The target was the L7Ae/L30e/S12e/Gadd45 family ribosomal protein from Stomatobaculum.

Target sequence: MKDMGKQTEHLRLKVLRALGMAQRAGRLASGEFMTEREIQSFRATLVIVAEDASEQTKKKFRNKCEFYEVPFVCFSTMGELGKAIGKEQRASLALCDEGFTKAVLALLEQIGGEQDES

Starting minibinder: ARERLLRLARRDGDAARAVLRFAEVARRRRMSREEIEEQAARLAEIHEENPSLEPVPEELRREVERLVEELPQ

Computed backbone of the complex, before any changes:
């Protein structure tokens, strides 16, 4: 697969764009405090933690999401996530909408599948 | 904690959906009465501080009421 880098980058940009849309729609919370609150309040439908966040942060949110049965992914970087939603660096995000969550998970699955075609 | 959750679920649609998810998780994890009380109080405090204007669909209200009534008291 000779164009995997271009296809993967295109899909990554679609995810980031969807996160920005969710933020503008009022269906996204960001930052460790607010992400944790959205999990515990059962509003969060998907939690995204930056791949360059600390292992402690990743472990905390992975464990919390497992308990509250919220889908969890590591994706992108703190810089990219912050920029996507019009903010500074963000280690964690919570999507609070089933529609946005379904769309984002579908894109992430495509990214995983295309990376495996090497 | 049942009465508090029902009040929230009747008030706004975001709270109702959250209470629905809570009730489903509580059942699947077989939460004890004490754990349900603790988690319900936390959930209720957060939603009471952050009210929504979203209306509660009738079907959602009925389903939440059914599931909450099934939780250990």
């Amino acid at each position: 697969m000779k164009d995997m880098g271009k296809q993967t980058e295109h899909l990554r940009l679609k995810v980031l764009r969807a996160l920005g849309m969710a933020q503008r729609a009022g269906r996204l919370a960001s930052g460790e405090f607010m992400t944790e609150r959205e999990i515990q309040s059962f509003r969060a439908t998907l939690v995204i933690v930056a791949e360059d966040a600390s292992e402690q942060t990743k472990k905390k949110f992975r464990n919390k999401c497992e308990f509250y049965e919220v889908p969890f992914v590591c994706f992108s970087t703190m810089g990219e996530l912050g920029k996507a939603i019009g903010k500074e660096q963000r280690a964690s995000l919570a999507l609070c909408d089933e529609g946005f969550t379904k769309a984002v998970l579908a894109l992430l699955e495509q990214i995983g599948g295309e990376q495996d075609e090497s | 904690a049942r009465e508090r959750l029902l009040r929230l679920a009747r008030r706004d649609g975001d709270a109702a959906r959250a209470v629905l998810r809570f009730a489903e998780v509580a059942r699947r994890r077989r939460m004890s009465r004490e754990e349900i009380e603790e988690q319900a109080a936390r959930l209720a405090e957060i939603h009471e501080e952050n009210p929504s204007l979203e209306p509660v669909p009738e079907e959602l209200r009925r389903e939440v009421e059914r599931l909450v009534e099934e939780l250990p008291q």

All structures and outcomes here were computed rather than measured, with each effect judged by comparing predicted interfaces.

The first design changed V to F at position 25, in the binder's second helix, and ranked better than the start. Valine had rested against the target's F42 and E69. Phenylalanine kept both and also reached target F67 and Y68, probably because its larger ring could span this group of aromatic side chains. Binder R29 gave up a hydrogen bond to the backbone of target E66, and binder M31 came off target F67, but the trade was evidently worthwhile. This design became the current lead.

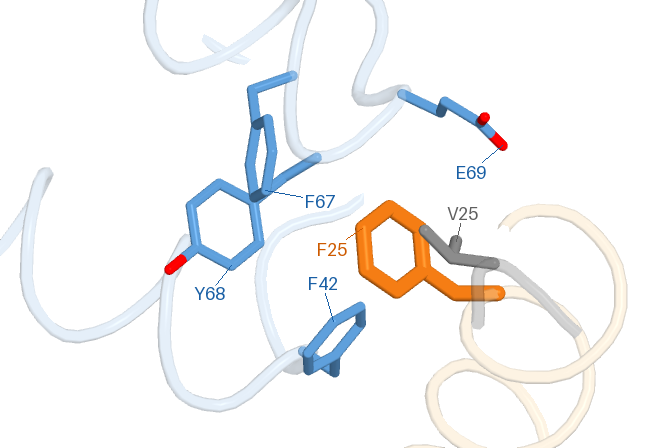
V to F at position 25, with the old side chain in gray, the new one in orange, and target F42, F67, Y68 and E69 in blue. In every panel, a dashed line is a polar contact in that particular model; some don't hold up in repeat predictions, and the text doesn't count them.

The next design combined R to E at position 28, E to K at position 49 and E to D at position 54. It was predicted to bind far more weakly than the current lead. All three original residues had formed salt bridges, to target E69, R37 and R27 respectively. Now binder E28 put a negative charge beside target E69, while in the binder's loop K49 found no lasting partner and D54 only grazed target R27. Binder F25 also lost contact with target E69. Poorer charge pairing was the likely cause, though the blame could not be divided among the edits.

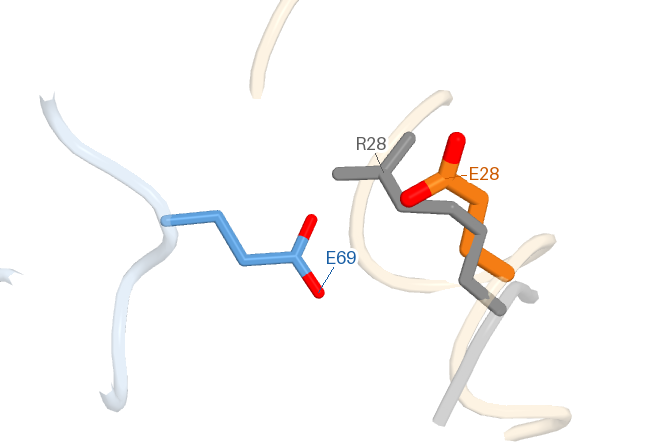
R to E at position 28, shown with target E69.

Changing R to F at position 42, in the binder's third helix, left the ranking about the same. Arginine had lain against target Q40, and the ring covered S41 as well. Nearby, binder Q39 gained a hydrogen bond to the backbone of target Q40 and a contact with target F42. However, binder L43 lost its contact with target F42, and binder H47 its hydrogen bond to the backbone of target S41. The gains and losses seemed to cancel, and the edit was not kept.

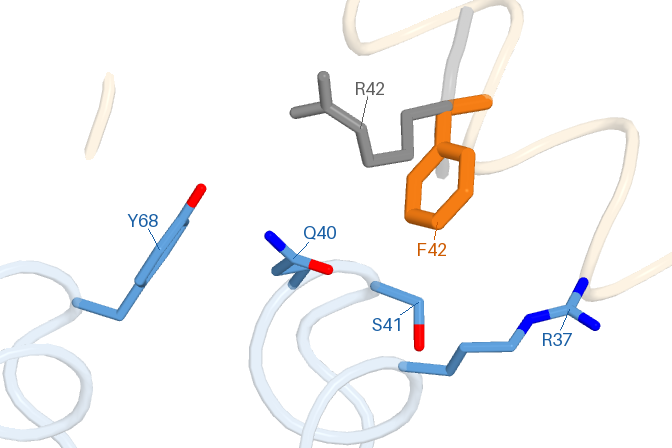
R to F at position 42, shown with target R37, Q40, S41 and Y68.

R to Y at position 28, made alone, was predicted to be very harmful. Tyrosine still touched target E69, but a neutral ring could not replace arginine's salt bridge. With no other contacts changing, this suggested that the position was valuable for its positive charge, and that simply filling the space next to the glutamate was not enough.

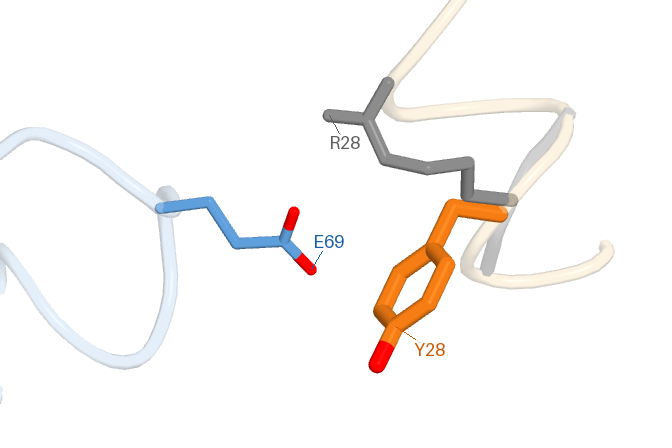
R to Y at position 28, beside target E69.

With F to I at position 25, the design ranked far worse. Phenylalanine had contacted target F42, F67, Y68 and E69, whereas the isoleucine variant could not be placed reliably on the target, so its contacts were unknown. A branched aliphatic side chain may have covered that patch less well than a flat ring. Still, the starting design had docked with the similar valine here, so the size of the drop went unexplained.

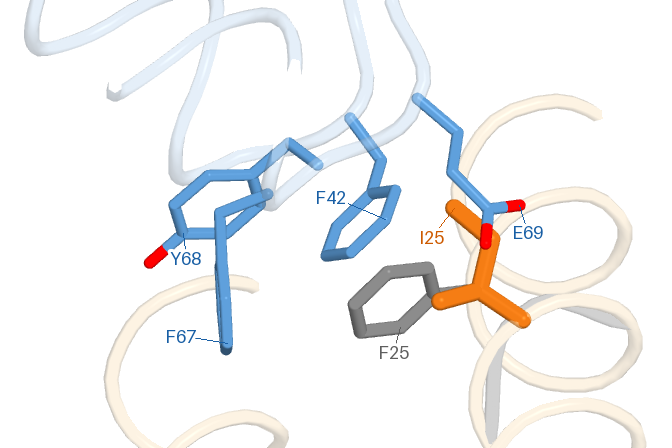
F to I at position 25, laid onto the earlier design's pose, with target F42, F67, Y68 and E69.

An edit of H to Y at position 47, in the third helix, was predicted to weaken binding. Histidine had leaned against target R43 and formed a hydrogen bond to the backbone of target S41. In this design tyrosine kept only the R43 contact. The longer side chain may have been harder to fit against these polar groups than the compact histidine ring.

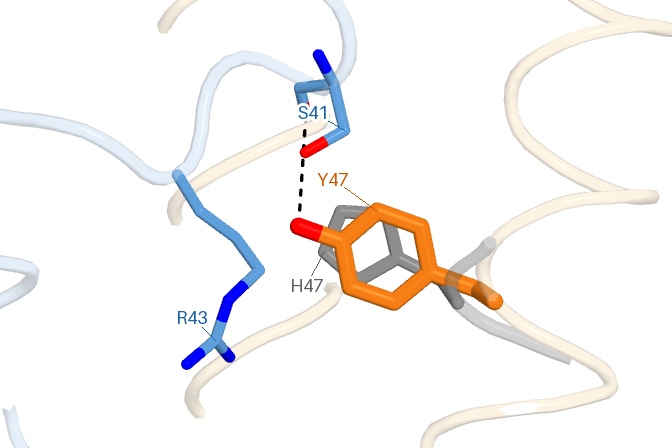
H to Y at position 47, shown with target S41 and R43.

F to Y at position 22, R to E at position 29 and L to V at position 43 came together, and the design ranked far worse. No dependable binding arrangement emerged. In the current lead, binder F22 and L43 both touched target F42, while binder R29 bonded to the backbone of target F67 and paired with target E69. Reversing that charge could have caused repulsion, and the added hydroxyl or the shorter valine could have disturbed the packing around target F42, but these possibilities could not be separated.

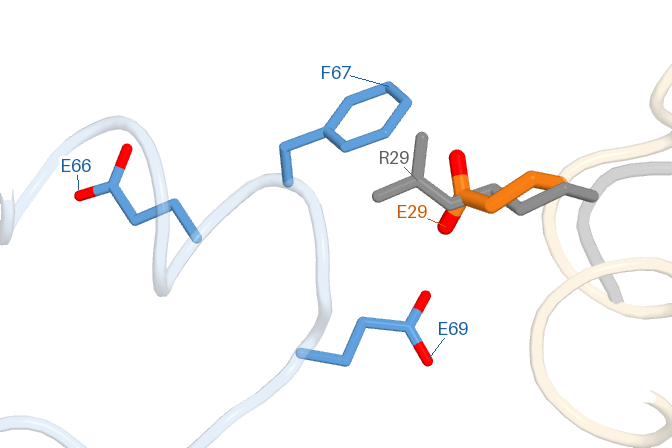
R to E at position 29, laid onto the earlier design's pose, with target E66, F67 and E69.

Another design carried R to Y at position 21, F to M at position 22 and L to W at position 43. Its predicted binding was much weaker, and its position on the target was uncertain. All three original side chains had contacted target F42. Binder R21 had also donated a hydrogen bond to that residue's backbone and formed a salt bridge with target E98, which tyrosine could not make. Reshaping so much of the pocket around one target ring plausibly spoiled the fit.

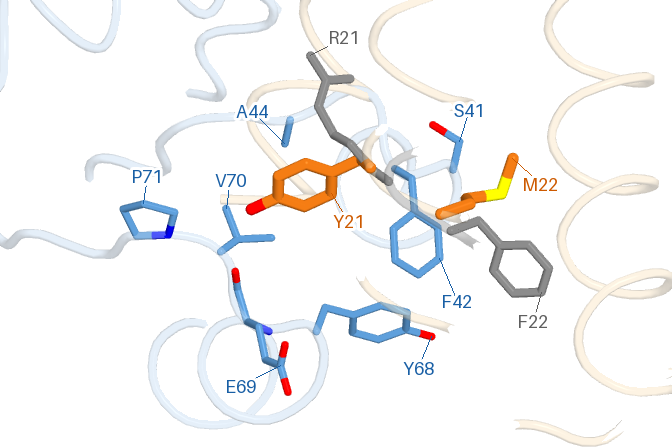
R to Y at position 21 and F to M at position 22, laid onto the earlier design's pose, with target S41, F42, A44, Y68, E69, V70 and P71.

The combination of F to V at position 25, H to Y at position 47 and V to I at position 68 ranked worse. Going back to valine gave up the contacts with target F67 and Y68, although binder M31 returned to F67. This time binder Y47 kept the bond to the target's S41 backbone and added one to R43. Binder position 68, in the fourth helix, had no stable target contact before or after. Elsewhere, binder D14 and R21 lost their salt bridges to target R27 and E98, and binder A18 left target F42. The result was consistent with a preference for the ring at position 25, without isolating it.

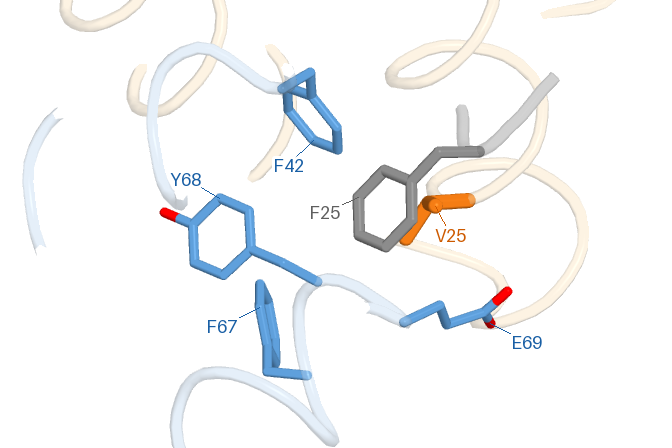
F to V at position 25, shown with target F42, F67, Y68 and E69.

Next came R to E at position 21, R to N at position 28 and N to E at position 50, which together were predicted to be very harmful. The modelled complex was too uncertain to read new contacts from. Binder R21 and R28 had paired with target E98 and E69, while N50, in a binder loop, had only brushed target R37 and R43. Removing both arginines and adding acidic residues probably left the binder poorly matched to those target glutamates.

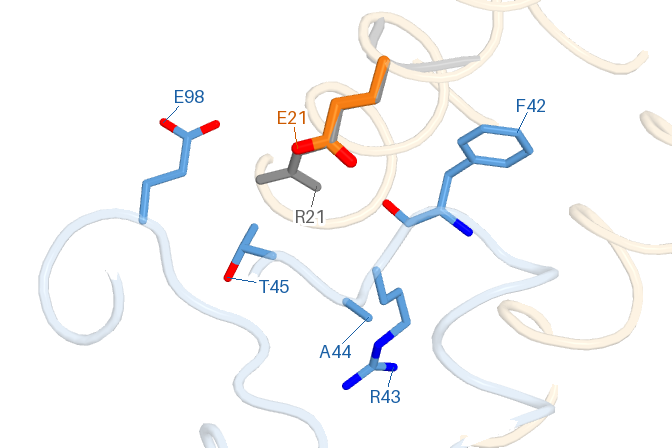
R to E at position 21, laid onto the earlier design's pose, with target F42, R43, A44, T45 and E98.

A design with D to P at position 14, R to V at position 28 and R to L at position 29 ranked far below the current lead. It had no trustworthy docked structure. Binder D14 had formed a salt bridge with target R27, and both arginines had paired with target E69. None of the nonpolar replacements could supply those interactions, which offered a likely explanation. Proline might also have altered the backbone of the second helix.

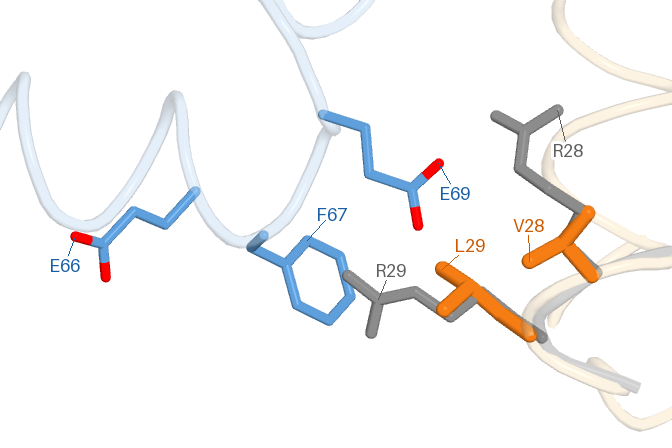
R to L at position 29 and R to V at position 28, laid onto the earlier design's pose, with target E66, F67 and E69.

After an edit of I to Q at position 46, the binder was predicted to bind more tightly. Isoleucine, in the third helix, had sat against target R37 and S41. Glutamine kept the S41 contact, let go of R37 and gained a backbone hydrogen bond with target R43. That bond, along with a flexible polar side chain on a polar stretch of the target, may have accounted for the gain. The current lead now carried both F25 and Q46.

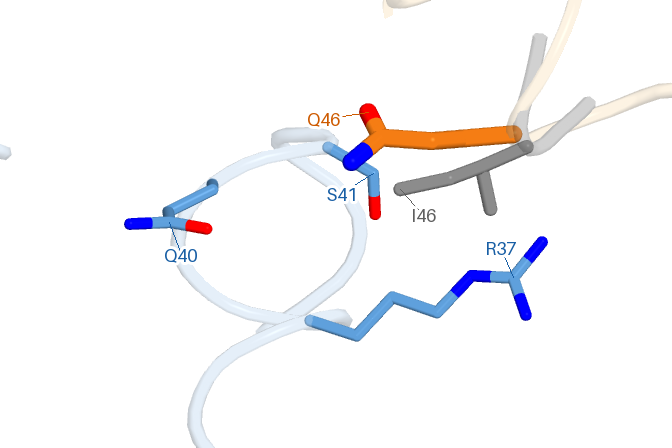
I to Q at position 46, shown with target R37, Q40 and S41.

On that background, F to S at position 22 ranked far worse. Serine still touched target F42, as phenylalanine had, but the binder shifted on the target. Over in the third helix, binder Q46 lost its backbone hydrogen bond with target R43, and binder H47 lost its bond to the backbone of target S41. The large ring in the second helix therefore seemed to help set the docking geometry on which those polar contacts depended.

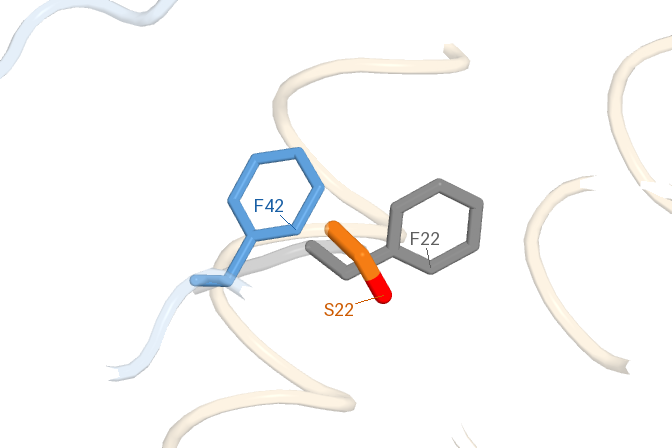
F to S at position 22, beside target F42.

Taken together, D to E at position 14, R to Y at position 42 and H to Y at position 47 were predicted to weaken binding greatly. The longer acid at binder position 14 switched its salt bridge from target R27 to R43. Binder Y42 lay against target Q40 and S41 and hydrogen-bonded to Q40, which arginine had hardly reached. Binder Y47 still touched target R43 but lacked histidine's hydrogen bonds to it and to the S41 backbone. Binder Q46 also lost its bond with target R43, and binder L43 came off target F42. The disruption around target R43 may have outweighed the new contacts.

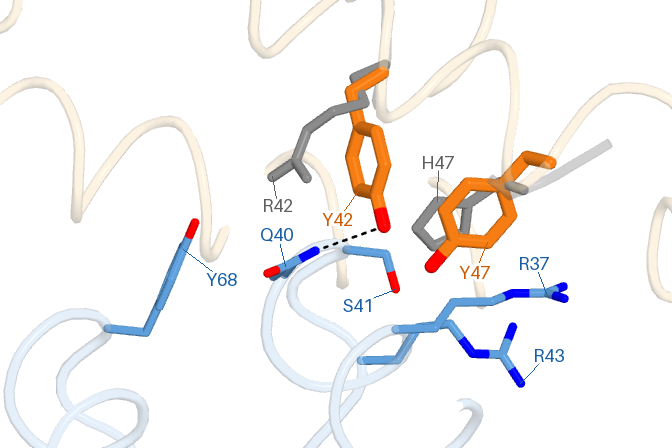
H to Y at position 47 and R to Y at position 42, shown with target R37, Q40, S41, R43 and Y68.

By itself, R to Y at position 42 was predicted to be harmless, ranking about level with the current lead. The ring replaced a marginal contact with packing against target Q40 and S41. Binder Q39 gained a bond to the backbone of target Q40 and a contact with target F42, and binder Q46 reached target R37, but binder H47 lost its hydrogen bond to target R43. As with phenylalanine here, extra contact brought no clear benefit, and the edit was not adopted. The previous design's drop thus probably involved one or both of its other edits.

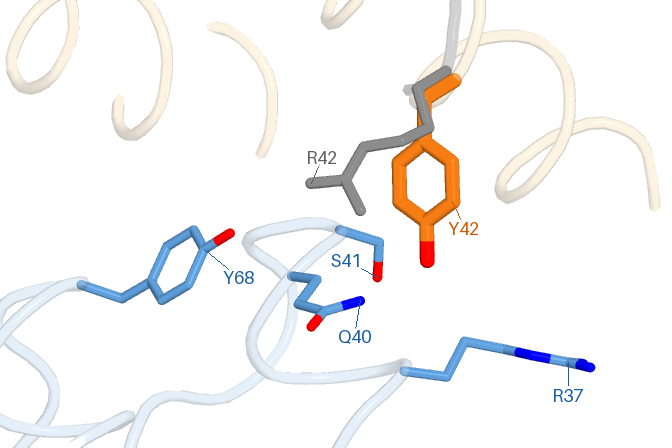
R to Y at position 42, shown with target R37, Q40, S41 and Y68.

A design joining R to M at position 28, L to F at position 43 and E to D at position 49 ranked worse. Methionine stayed against target E69 but could not form the salt bridge. Binder F43 kept leucine's contact with target F42 and added S41, and neither acid at binder position 49 held a stable contact in this background. Given the earlier result with tyrosine at position 28, the missing positive charge was the likeliest cause, although this design did not isolate it.

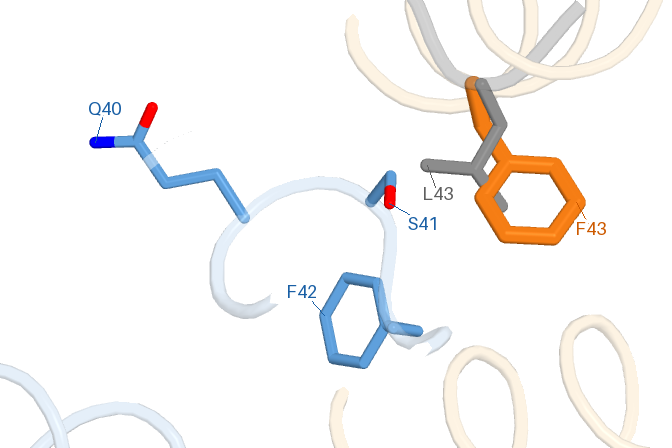
L to F at position 43, shown with target Q40, S41 and F42.

R to A at position 33, R to Y at position 42 and L to I at position 43, all in the third helix, were together predicted to be helpful. Position 33 made no lasting target contact with either side chain. Binder Y42 packed against target Q40 and S41 and hydrogen-bonded to Q40, while binder I43 touched target S41 in addition to F42. Binder Q39 again engaged the target's Q40 backbone and F42, and binder Q46 reached target R37. Since tyrosine alone had made little difference, the gain presumably needed at least one of the other edits, perhaps through a closer fit around target S41. All three were carried into the current lead.

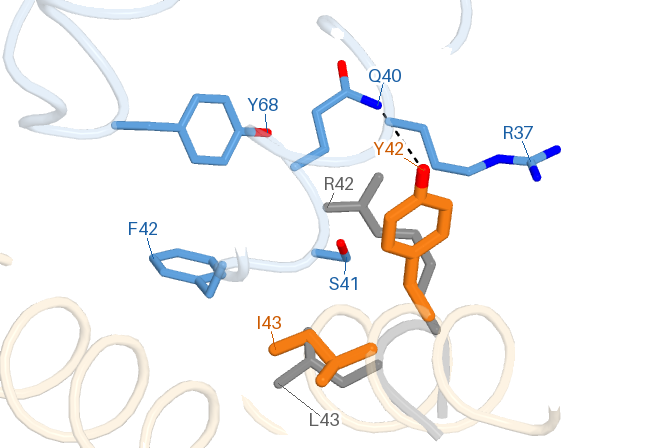
L to I at position 43 and R to Y at position 42, shown with target R37, Q40, S41, F42 and Y68.

That design was the best overall. It ranked far better than the start, had a confidently predicted interface, and differed from the starting binder by F25, A33, Y42, I43 and Q46.

Final sequence: ARERLLRLARRDGDAARAVLRFAEFARRRRMSAEEIEEQAAYIAEQHEENPSLEPVPEELRREVERLVEELPQ

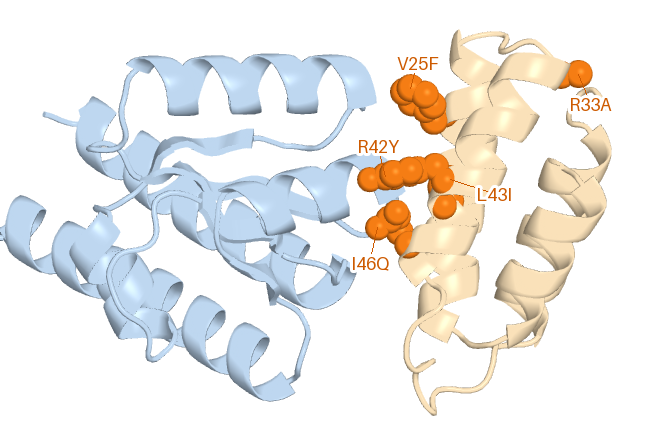
The whole final complex, with the target in pale blue, the binder in pale orange, and the side chains that differ from the start as orange spheres.

Overall, the predictions favored a binder that surrounded target F42, here with A18, R21, F22 and F25 from the second helix and Q39 and I43 from the third. Phenylalanine was preferred at binder position 22, where it appeared to steady the docking, and at position 25, where it also reached target F67 and Y68. Around that core they favored complementary charges: binder R28 and R29 against target E69, binder R21 against target E98, and binder D14 against target R27. The evidence was strongest for R28, the only one of these edited alone.

Along the target's polar Q40, S41 and R43, the predictions favored hydrogen-bonding residues, namely glutamine at binder position 46 and histidine at 47. Binder position 42 tolerated arginine, phenylalanine or tyrosine, and tyrosine was part of an improvement only alongside A33 and I43. The binder changes to avoid, by these predictions, were a neutral or acidic residue at 28, a small polar one at 22, valine or isoleucine at 25, tyrosine at 47, and combinations that removed the arginines facing the target's glutamates.